Mutating a nanobody against elongation factor 1-beta

The target is elongation factor 1-beta from Thermoplasmata: MNALNAGLWGRDKMGEVSMTIRIMPDDAGMDMEKLKESVVKVLPDYAKLVGTEEKPIAFGLKALLVKIIMPDQSPDELIDKISTVEHVENAEIQDLSLI

The starting nanobody, numbered sequentially like the target rather than by an antibody scheme: QWQLVESGGGLVQAGGSLRLSCTASGFEEDPDVIGWYRQTAGNEREWVAFIRGKGKTNYADSVKGRFTISRDNAKNTVYLQMNSLKPEDTAVYYCATDDDDEDGPELYWGQGTPVTVSS

Predicted complex (target, then binder):
């Protein structure tokens, strides 16, 4: 262990973030369980899934909220991967907190 | 701070047409979804048509083939072209949008524009 870790105590919790990603489907009648499965499948190894939920939005649309824990690093790769999933209209970070 | 202003409602005979307009202002970025609800007396508002940020349109079954939603980005305006109107289309029509930054089901609404279709 280097001197930085000894001085900060508990190194394995440094630099992590909790993040909620709001994912909008491209269709009002979308099967949200299928969408969830597709999104979870593309999560990179560094993004640990905490949970998901659905929230009604408008016009019969529902958002998929995905909560993850990952290292405190750029989320761009994660968002790009989620945005490539079939039937995802957009994916945006709704909340982000250091843990 | 969103402002949505509807216009174009009125009285029309069955089989006729109306075009509703909704002009949006006060937004820093384009909404992900914007569209129209309608409300008849004693009932909850029901969605009628909406358009997504990428331009995909959706319609309630009751209006498919008769109503067309479109968007003019240069004017920040969404239109609802209503053709072959029926007395059942009589309602107050509301423009509505969701705020991308909002968590939960909060919508921004216009004031409503009444449409009466006489038989």
């Amino acid at each position: 262990m280097n001197a930085l870790n000894a001085g900060l105590w508990g190194r394995d919790k440094m630099g992590e973030v909790s993040m909620t990603i709001r994912i909008m489907p491209d269709d009002a009648g979308m099967d949200m369980e299928k969408l969830k499965e597709s999104v979870v499948k593309v999560l990179p190894d560094y993004a640990k899934l905490v949970g998901t939920e659905e929230k009604p939005i408008a016009f019969g649309l529902k958002a998929l909220l995905v909560k993850i824990i990952m290292p405190d690093q750029s989320p761009d790769e994660l968002i790009d991967k989620i945005s490539t999933v079939e039937h995802v209209e957009n994916a945006e970070i709704q909340d982000l907190s250091l843990i | 701070q969103w402002q949505l202003v509807e216009s174009g409602g009125g009285l029309v005979q069955a089989g006729g047409s109306l075009r509703l307009s909704c002009t949006a202002s006060g937004f820093e970025e384009d909404p992900d979804v914007i569209g129209w609800y309608r409300q008849t007396a004693g009932n909850e508002r029901e969605w009628v048509a909406f358009i997504r940020g990428k331009g995909k349109t959706n319609y309630a079954d009751s209006v498919k083939g008769r109503f067309t939603i479109s968007r003019d980005n240069a004017k920040n305006t969404v239109y609802l072209q209503m053709n072959s109107l029926k007395p059942e289309d009589t309602a107050v029509y509301y423009c509505a949008t969701d705020d991308d930054d909002e968590d939960g089901p909060e919508l921004y609404w216009g004031q409503g524009t009444p449409v009466t279709v006489s038989s």

Every structure and every effect on binding described here comes from computation, not from measurement.

Once F50L/K54N is made, the predicted interaction with the target is severely undermined. In the starting nanobody's CDR2, F50 rests against target A28, F59 and L61, and K54 hydrogen-bonds to the backbone of target E89. The mutant cannot be placed reliably on the target. Leucine may fill the hydrophobic patch less well than a ring, but the two mutations are not separated. The starting sequence remains the working design.

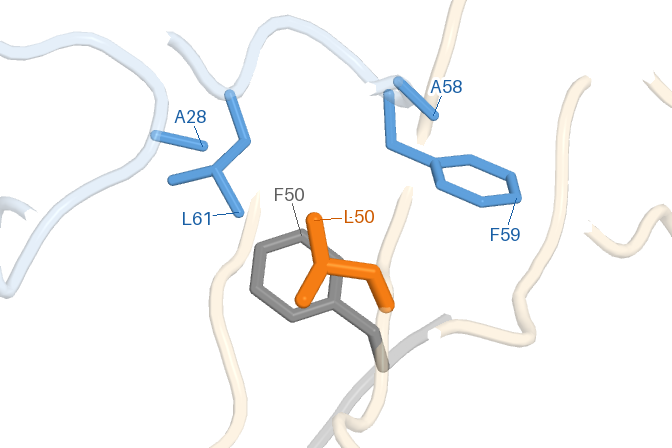
F50L beside target A28, A58, F59 and L61, with the old side chain gray, the new one orange and target residues blue. In every panel, a dashed line is a polar contact in that particular model; the text counts only contacts that most of the models share.

Predicted affinity after N58Y/D98P is reduced. Nanobody N58 only grazes target D27 and A28, whereas D98 in CDR3 forms a salt bridge with target R22 and lies against I57. No dependable complex emerges for the mutant. Proline removes a charge and restricts the loop, and tyrosine adds bulk, so either could be responsible. Both are dropped.

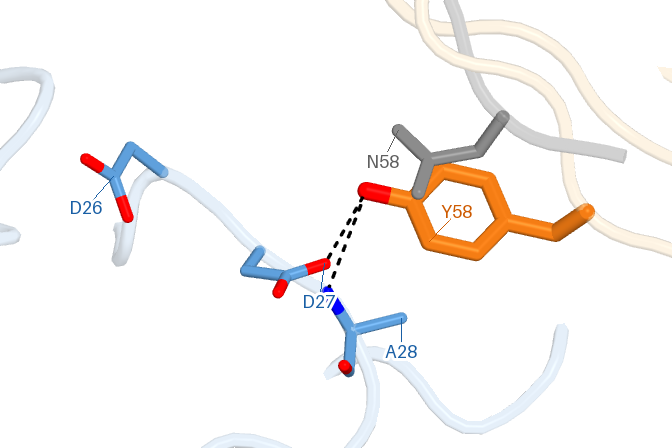
N58Y near target D26, D27 and A28.

What R52F produces is tighter predicted binding. The nanobody's arginine hydrogen-bonds to the backbone of target P25 and touches L61 and E89. Phenylalanine gives up that bond, keeps the other two contacts and adds target M24 and D26, while nanobody D100 settles against target R22. A ring spanning the nonpolar M24 and L61 probably suits this surface better than a charged group. This mutant becomes the working design.

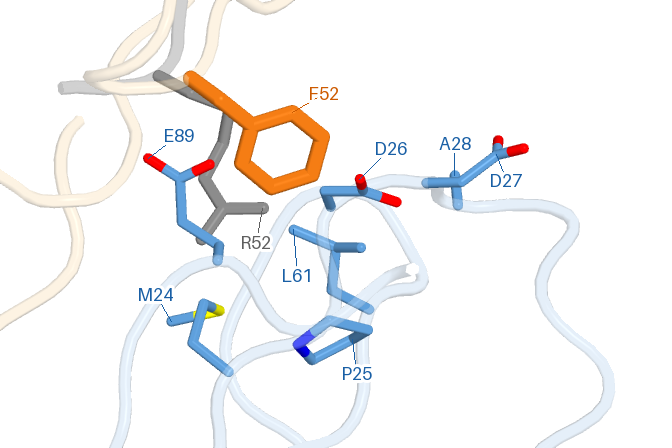
R52F among target M24, P25, D26, L61 and E89.

Mutant E102D leaves predicted binding about where it was. Shortening this CDR3 acid trades a glancing contact with target D95 for equally faint ones with K55 and Q94, and nanobody D100 stops resting against target R22. The side chain seems too peripheral to matter much, and the mutation is not kept.

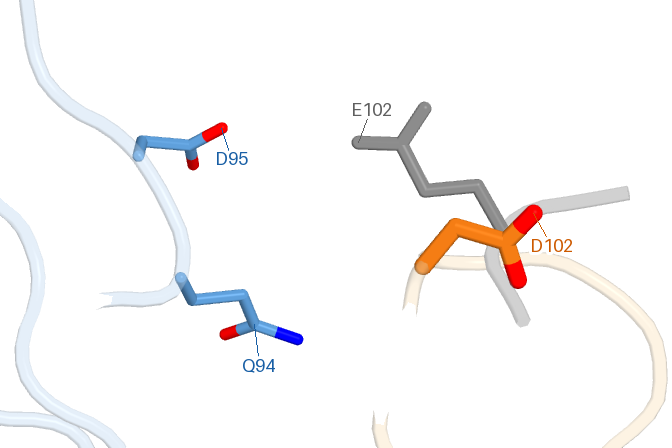
E102D near target Q94 and D95.

Once N58T is made, the modelled interaction is essentially preserved. Threonine sits against target A28, where asparagine only skims D26 through A28. Nanobody D32 gains a contact with target N90, but nanobody D100 loses its salt bridge to target R22. These changes may offset one another, and the working design keeps N58.

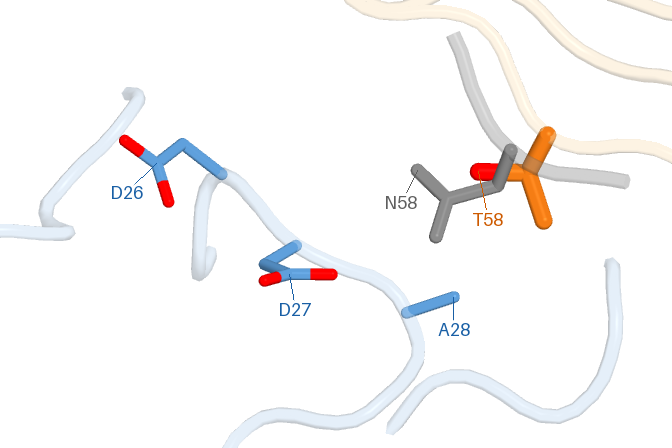
N58T beside target D26, D27 and A28.

Affinity after V33I/F52R/K54G is predicted to fall. Arginine at nanobody position 52 regains the bond to target P25 but gives up M24, D26 and L61. Nanobody I33 touches target F59 without reaching L61 as valine does, and G54 lets go of target E89. Nanobody D98 and D100 also lose contacts with target R22, and new ones from nanobody W47 and N58 do not compensate. Undoing R52F probably accounts for part of the loss, and the mutant is set aside.

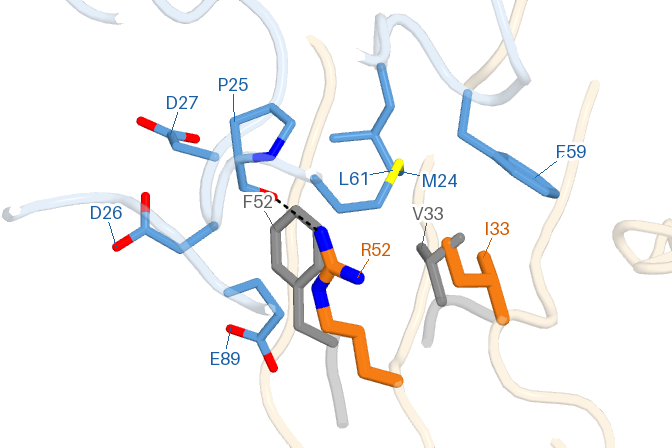
F52R and V33I with target M24, P25, D26, F59, L61 and E89.

F50W produces weaker predicted binding. Phenylalanine reaches target A28, F59 and L61, while tryptophan retains only L61. A new hydrogen bond from nanobody N58 to target D27 does not make up the difference. Both side chains are aromatic, so the likely issue is how the larger ring fits, and F50 stays.

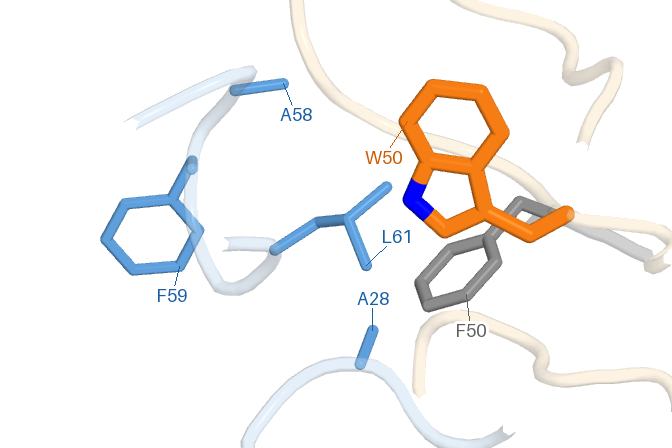
F50W beside target A28, A58, F59 and L61.

Mutant D32Q shows roughly the same computed binding. The CDR1 aspartate brushes target R22, M24 and N90, and the longer glutamine hydrogen-bonds to target N90 and E92. Meanwhile nanobody D100 loses both its packing and its salt bridge with target R22. One set of polar contacts appears to replace another, and the mutation is not adopted.

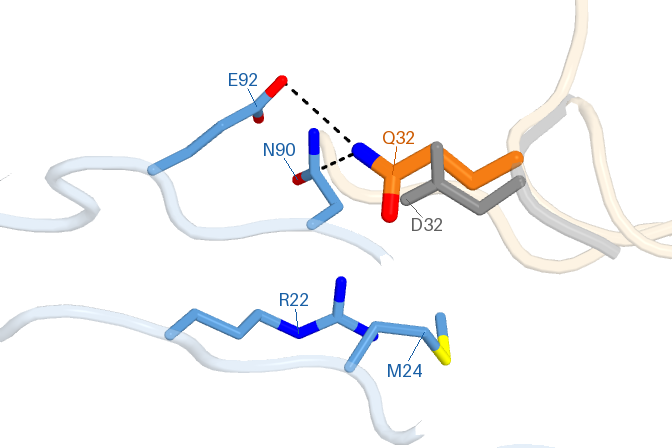
D32Q with target R22, M24, N90 and E92.

Once L107Q is made, the predicted interaction stays much as in the working design. Leucine and glutamine both lie against target A58, which suggests that this small CDR3 contact does not require a fully nonpolar side chain. L107 is retained.

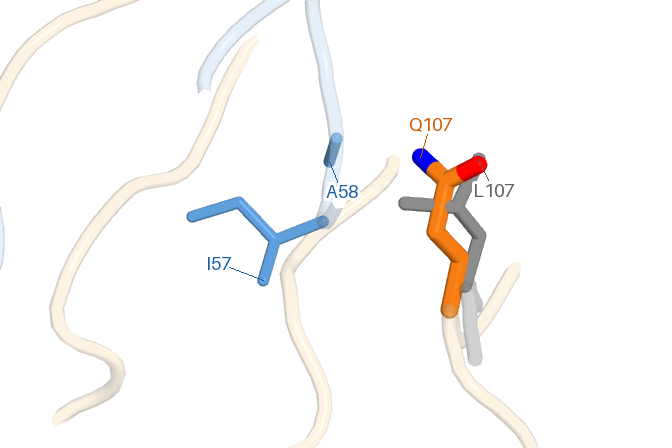
L107Q beside target I57 and A58.

Expected affinity after V33S/F50L/D98S is sharply reduced. Nanobody V33 and F50 both cover target F59 and L61, and nanobody D98 engages target R22 and I57. With all three side chains made smaller, no trustworthy binding arrangement is found. Lost hydrophobic packing is a plausible cause, especially as F50L again accompanies a large drop, though it is not tested alone. None of the three is kept.

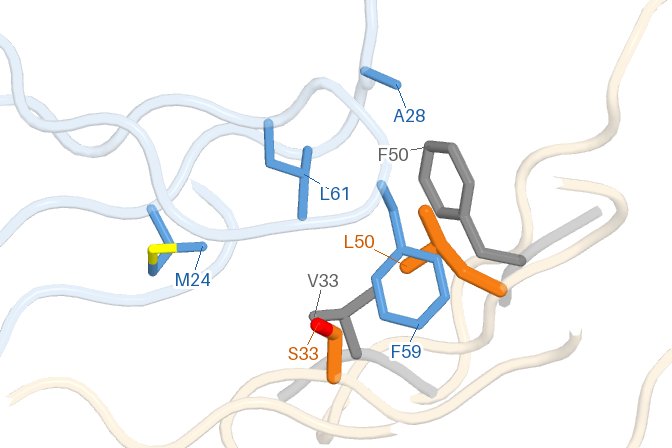
F50L and V33S with target M24, A28, F59 and L61.

What V33I/D100L produces is stronger modelled binding. Nanobody D100 pairs with target R22 but also sits near the like charge of target E92. Leucine removes that repulsion, leans on target I57 and hydrogen-bonds to R22 through its backbone. Nanobody I33 keeps target F59 and loses L61, while nanobody W47 and N58 gain contacts along target D26 to A28. Neither D98 nor position 100 of the nanobody now forms a salt bridge with R22, so nonpolar packing may be worth more here than charge pairing. The share of each mutation is unknown, and both enter the working design.

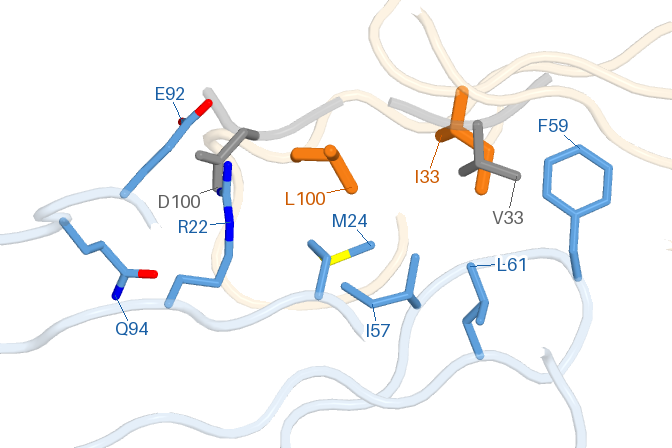
D100L and V33I with target R22, I57, F59, L61 and E92.

Mutant G35W has greatly diminished predicted binding. Nanobody G35 lies just within reach of target F59, and with tryptophan there the complex cannot be modelled with confidence. Glycine probably leaves room for the target's ring, so a residue making almost no contact can still matter. G35 stays.

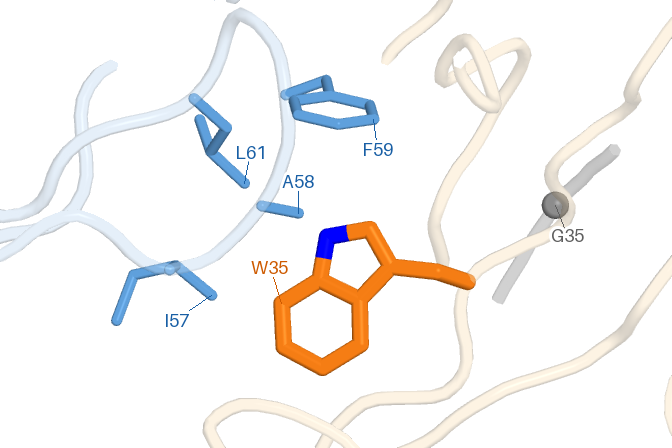
G35W near target I57, A58, F59 and L61.

Once N58I/L100V is made, the computed interaction is badly weakened. In the working design, N58 hydrogen-bonds to the backbone of target D26 and A28, which an isoleucine side chain cannot do. Valine at nanobody position 100 may also fall short of target I57. Both explanations are tentative, because the mutant has no reliable placement, and it is discarded.

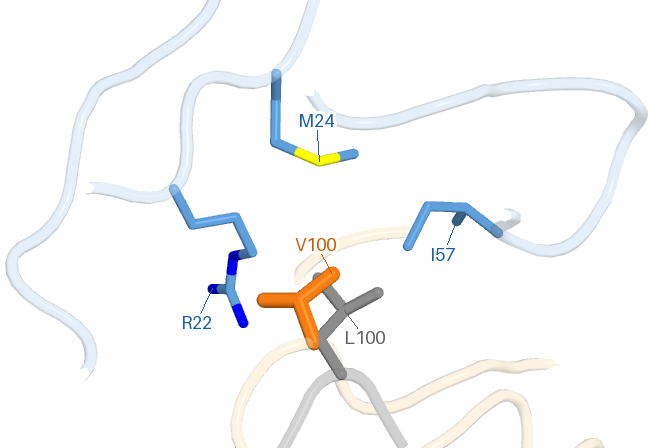
L100V, laid onto the working design's pose, with target R22, M24 and I57.

Predicted affinity after G104E is practically unchanged. The CDR3 glycine skims target K55 and P56, and glutamate makes no lasting contact. The added charge presumably faces solvent, and the mutation is not carried forward.

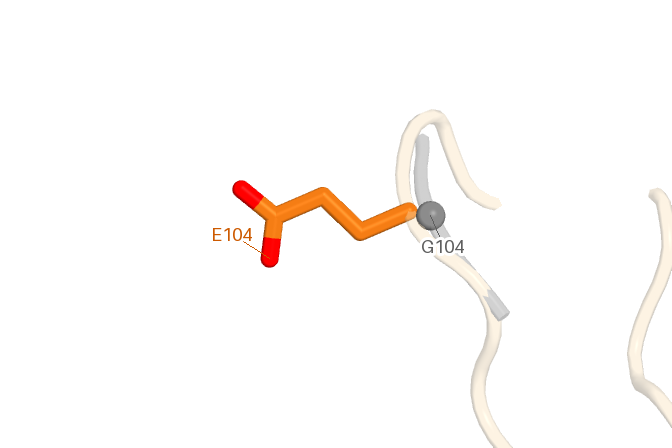
G104E, with no target residue close enough to be drawn.

E106V produces largely unaltered binding in the model. Neither side chain holds a contact with the target, so exchanging an acid for a hydrophobic group has little to act on. Nanobody N58 loses its packing against target D27 at no evident cost. The working design keeps E106.

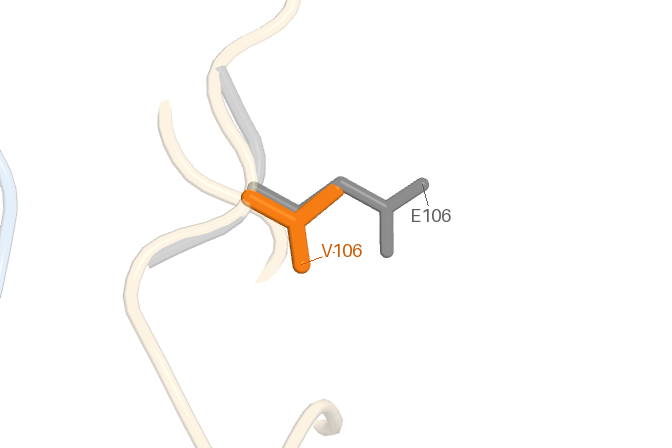
E106V, with no target residue near enough to appear.

Mutant K56P has diminished predicted binding. The CDR2 lysine lies along target D26 and forms a salt bridge with it, while proline touches target E89 instead. Losing a positive charge beside the acidic target loop probably hurts, and proline may also strain the nanobody backbone. K56 is retained.

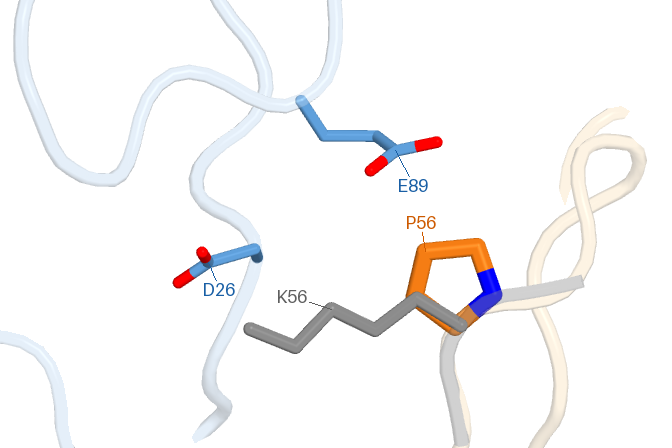
K56P with target D26 and E89.

Once I34M/E102D is made, the predicted interaction holds about level. Nanobody residue 34 only grazes target F59 in either form, and D102 exchanges a backbone hydrogen bond to target K55 for a faint contact with Q94. Nanobody A96 gains a contact with target F59, while nanobody W47, D98 and L100 each lose an interaction along target I57 to F59. The contacts do not explain why those losses cost so little. Neither mutation is kept.

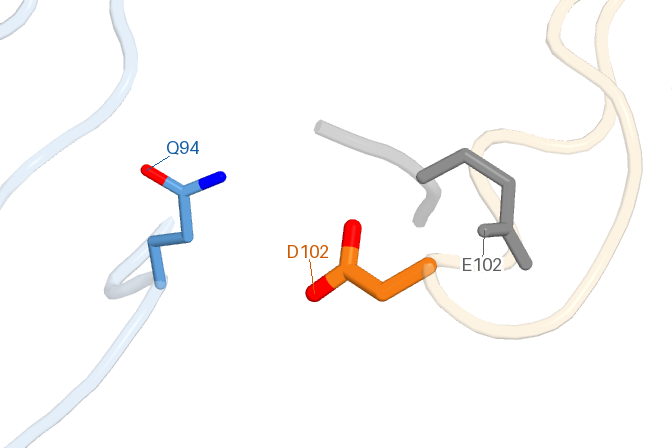
E102D near target Q94.

Computed affinity after E29F/K54S/D98V is improved. Nanobody V98 gives up the aspartate's hydrogen bond to the backbone of target A58 but covers both I57 and A58, a reasonable match for their nonpolar side chains. Nanobody S54 hydrogen-bonds to target E89, whose backbone the lysine engages. Nanobody residue 29 has no stable contact before or after, and nanobody P105 loses its contact with target P56. D98V offers the clearest chemical rationale, but no mutant isolates it. All three join the working design.

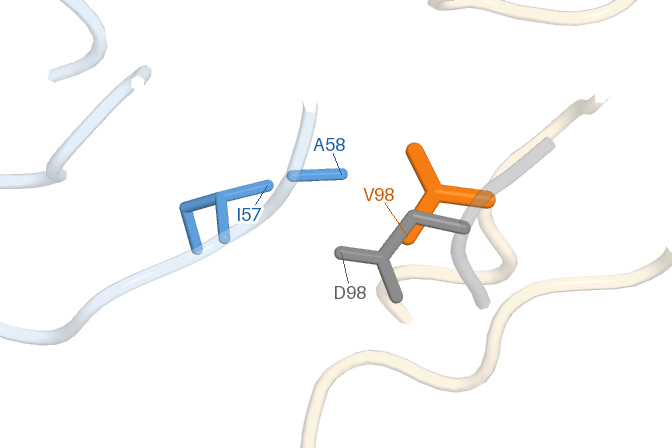
D98V beside target I57 and A58.

What F50W/D103W produces is much weaker predicted binding. Here nanobody W50 keeps target A28, F59 and L61 and adds a hydrogen bond to the F59 backbone. Nanobody W103 reaches target K55 and D95, where aspartate has no stable partner. These contacts do not account for the drop, although F50W alone is also unfavorable in an earlier background. Neither mutation is adopted.

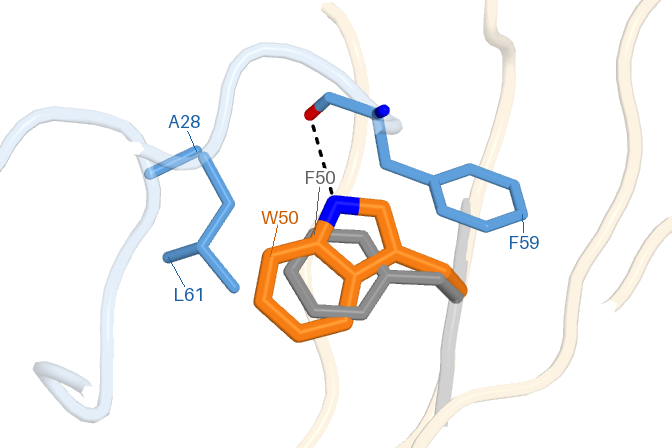
F50W with target A28, F59 and L61.

The best design carries E29F/V33I/R52F/K54S/D98V/D100L, has a confidently modelled interface and is predicted to bind far better than the starting nanobody: QWQLVESGGGLVQAGGSLRLSCTASGFEFDPDIIGWYRQTAGNEREWVAFIFGSGKTNYADSVKGRFTISRDNAKNTVYLQMNSLKPEDTAVYYCATVDLDEDGPELYWGQGTPVTVSS

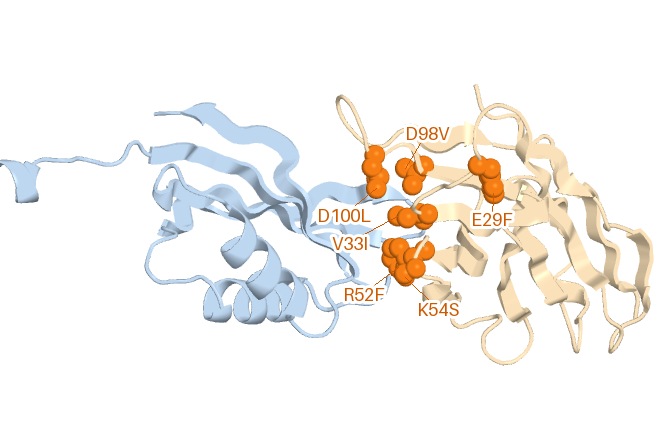
The whole final complex, with the target pale blue, the nanobody pale orange and side chains that differ from the start as orange spheres.

The predictions favor a binder that surrounds the target's hydrophobic stretch from I57 to L61, above all F59. Nanobody I33, Y37, W47 and F50 enclose that ring, and Y37 and W47 also hydrogen-bond to its backbone. Phenylalanine is the best residue tried at nanobody position 50, and at 52 it extends the packing to target M24, the only gain traced to a single mutation. In CDR3, the favored designs place nonpolar V98 and L100 against target I57 and A58 in place of aspartates, though each arrives alongside other changes.

At the polar edge, the predictions favor lysine at nanobody position 56 beside target D26 and a hydrogen-bonding residue at 54 facing target E89. Nanobody position 58 suits a small polar side chain, with asparagine bonding to the backbone of target D26 and A28. The changes tried at nanobody positions 32, 34, 102, 104, 106 and 107 make little predicted difference. The substitutions to avoid are tryptophan at 35 or 50 and proline at 56. On the less direct evidence of combined mutations, so are leucine at 50, large or hydrophobic residues at 58, and proline or serine at 98.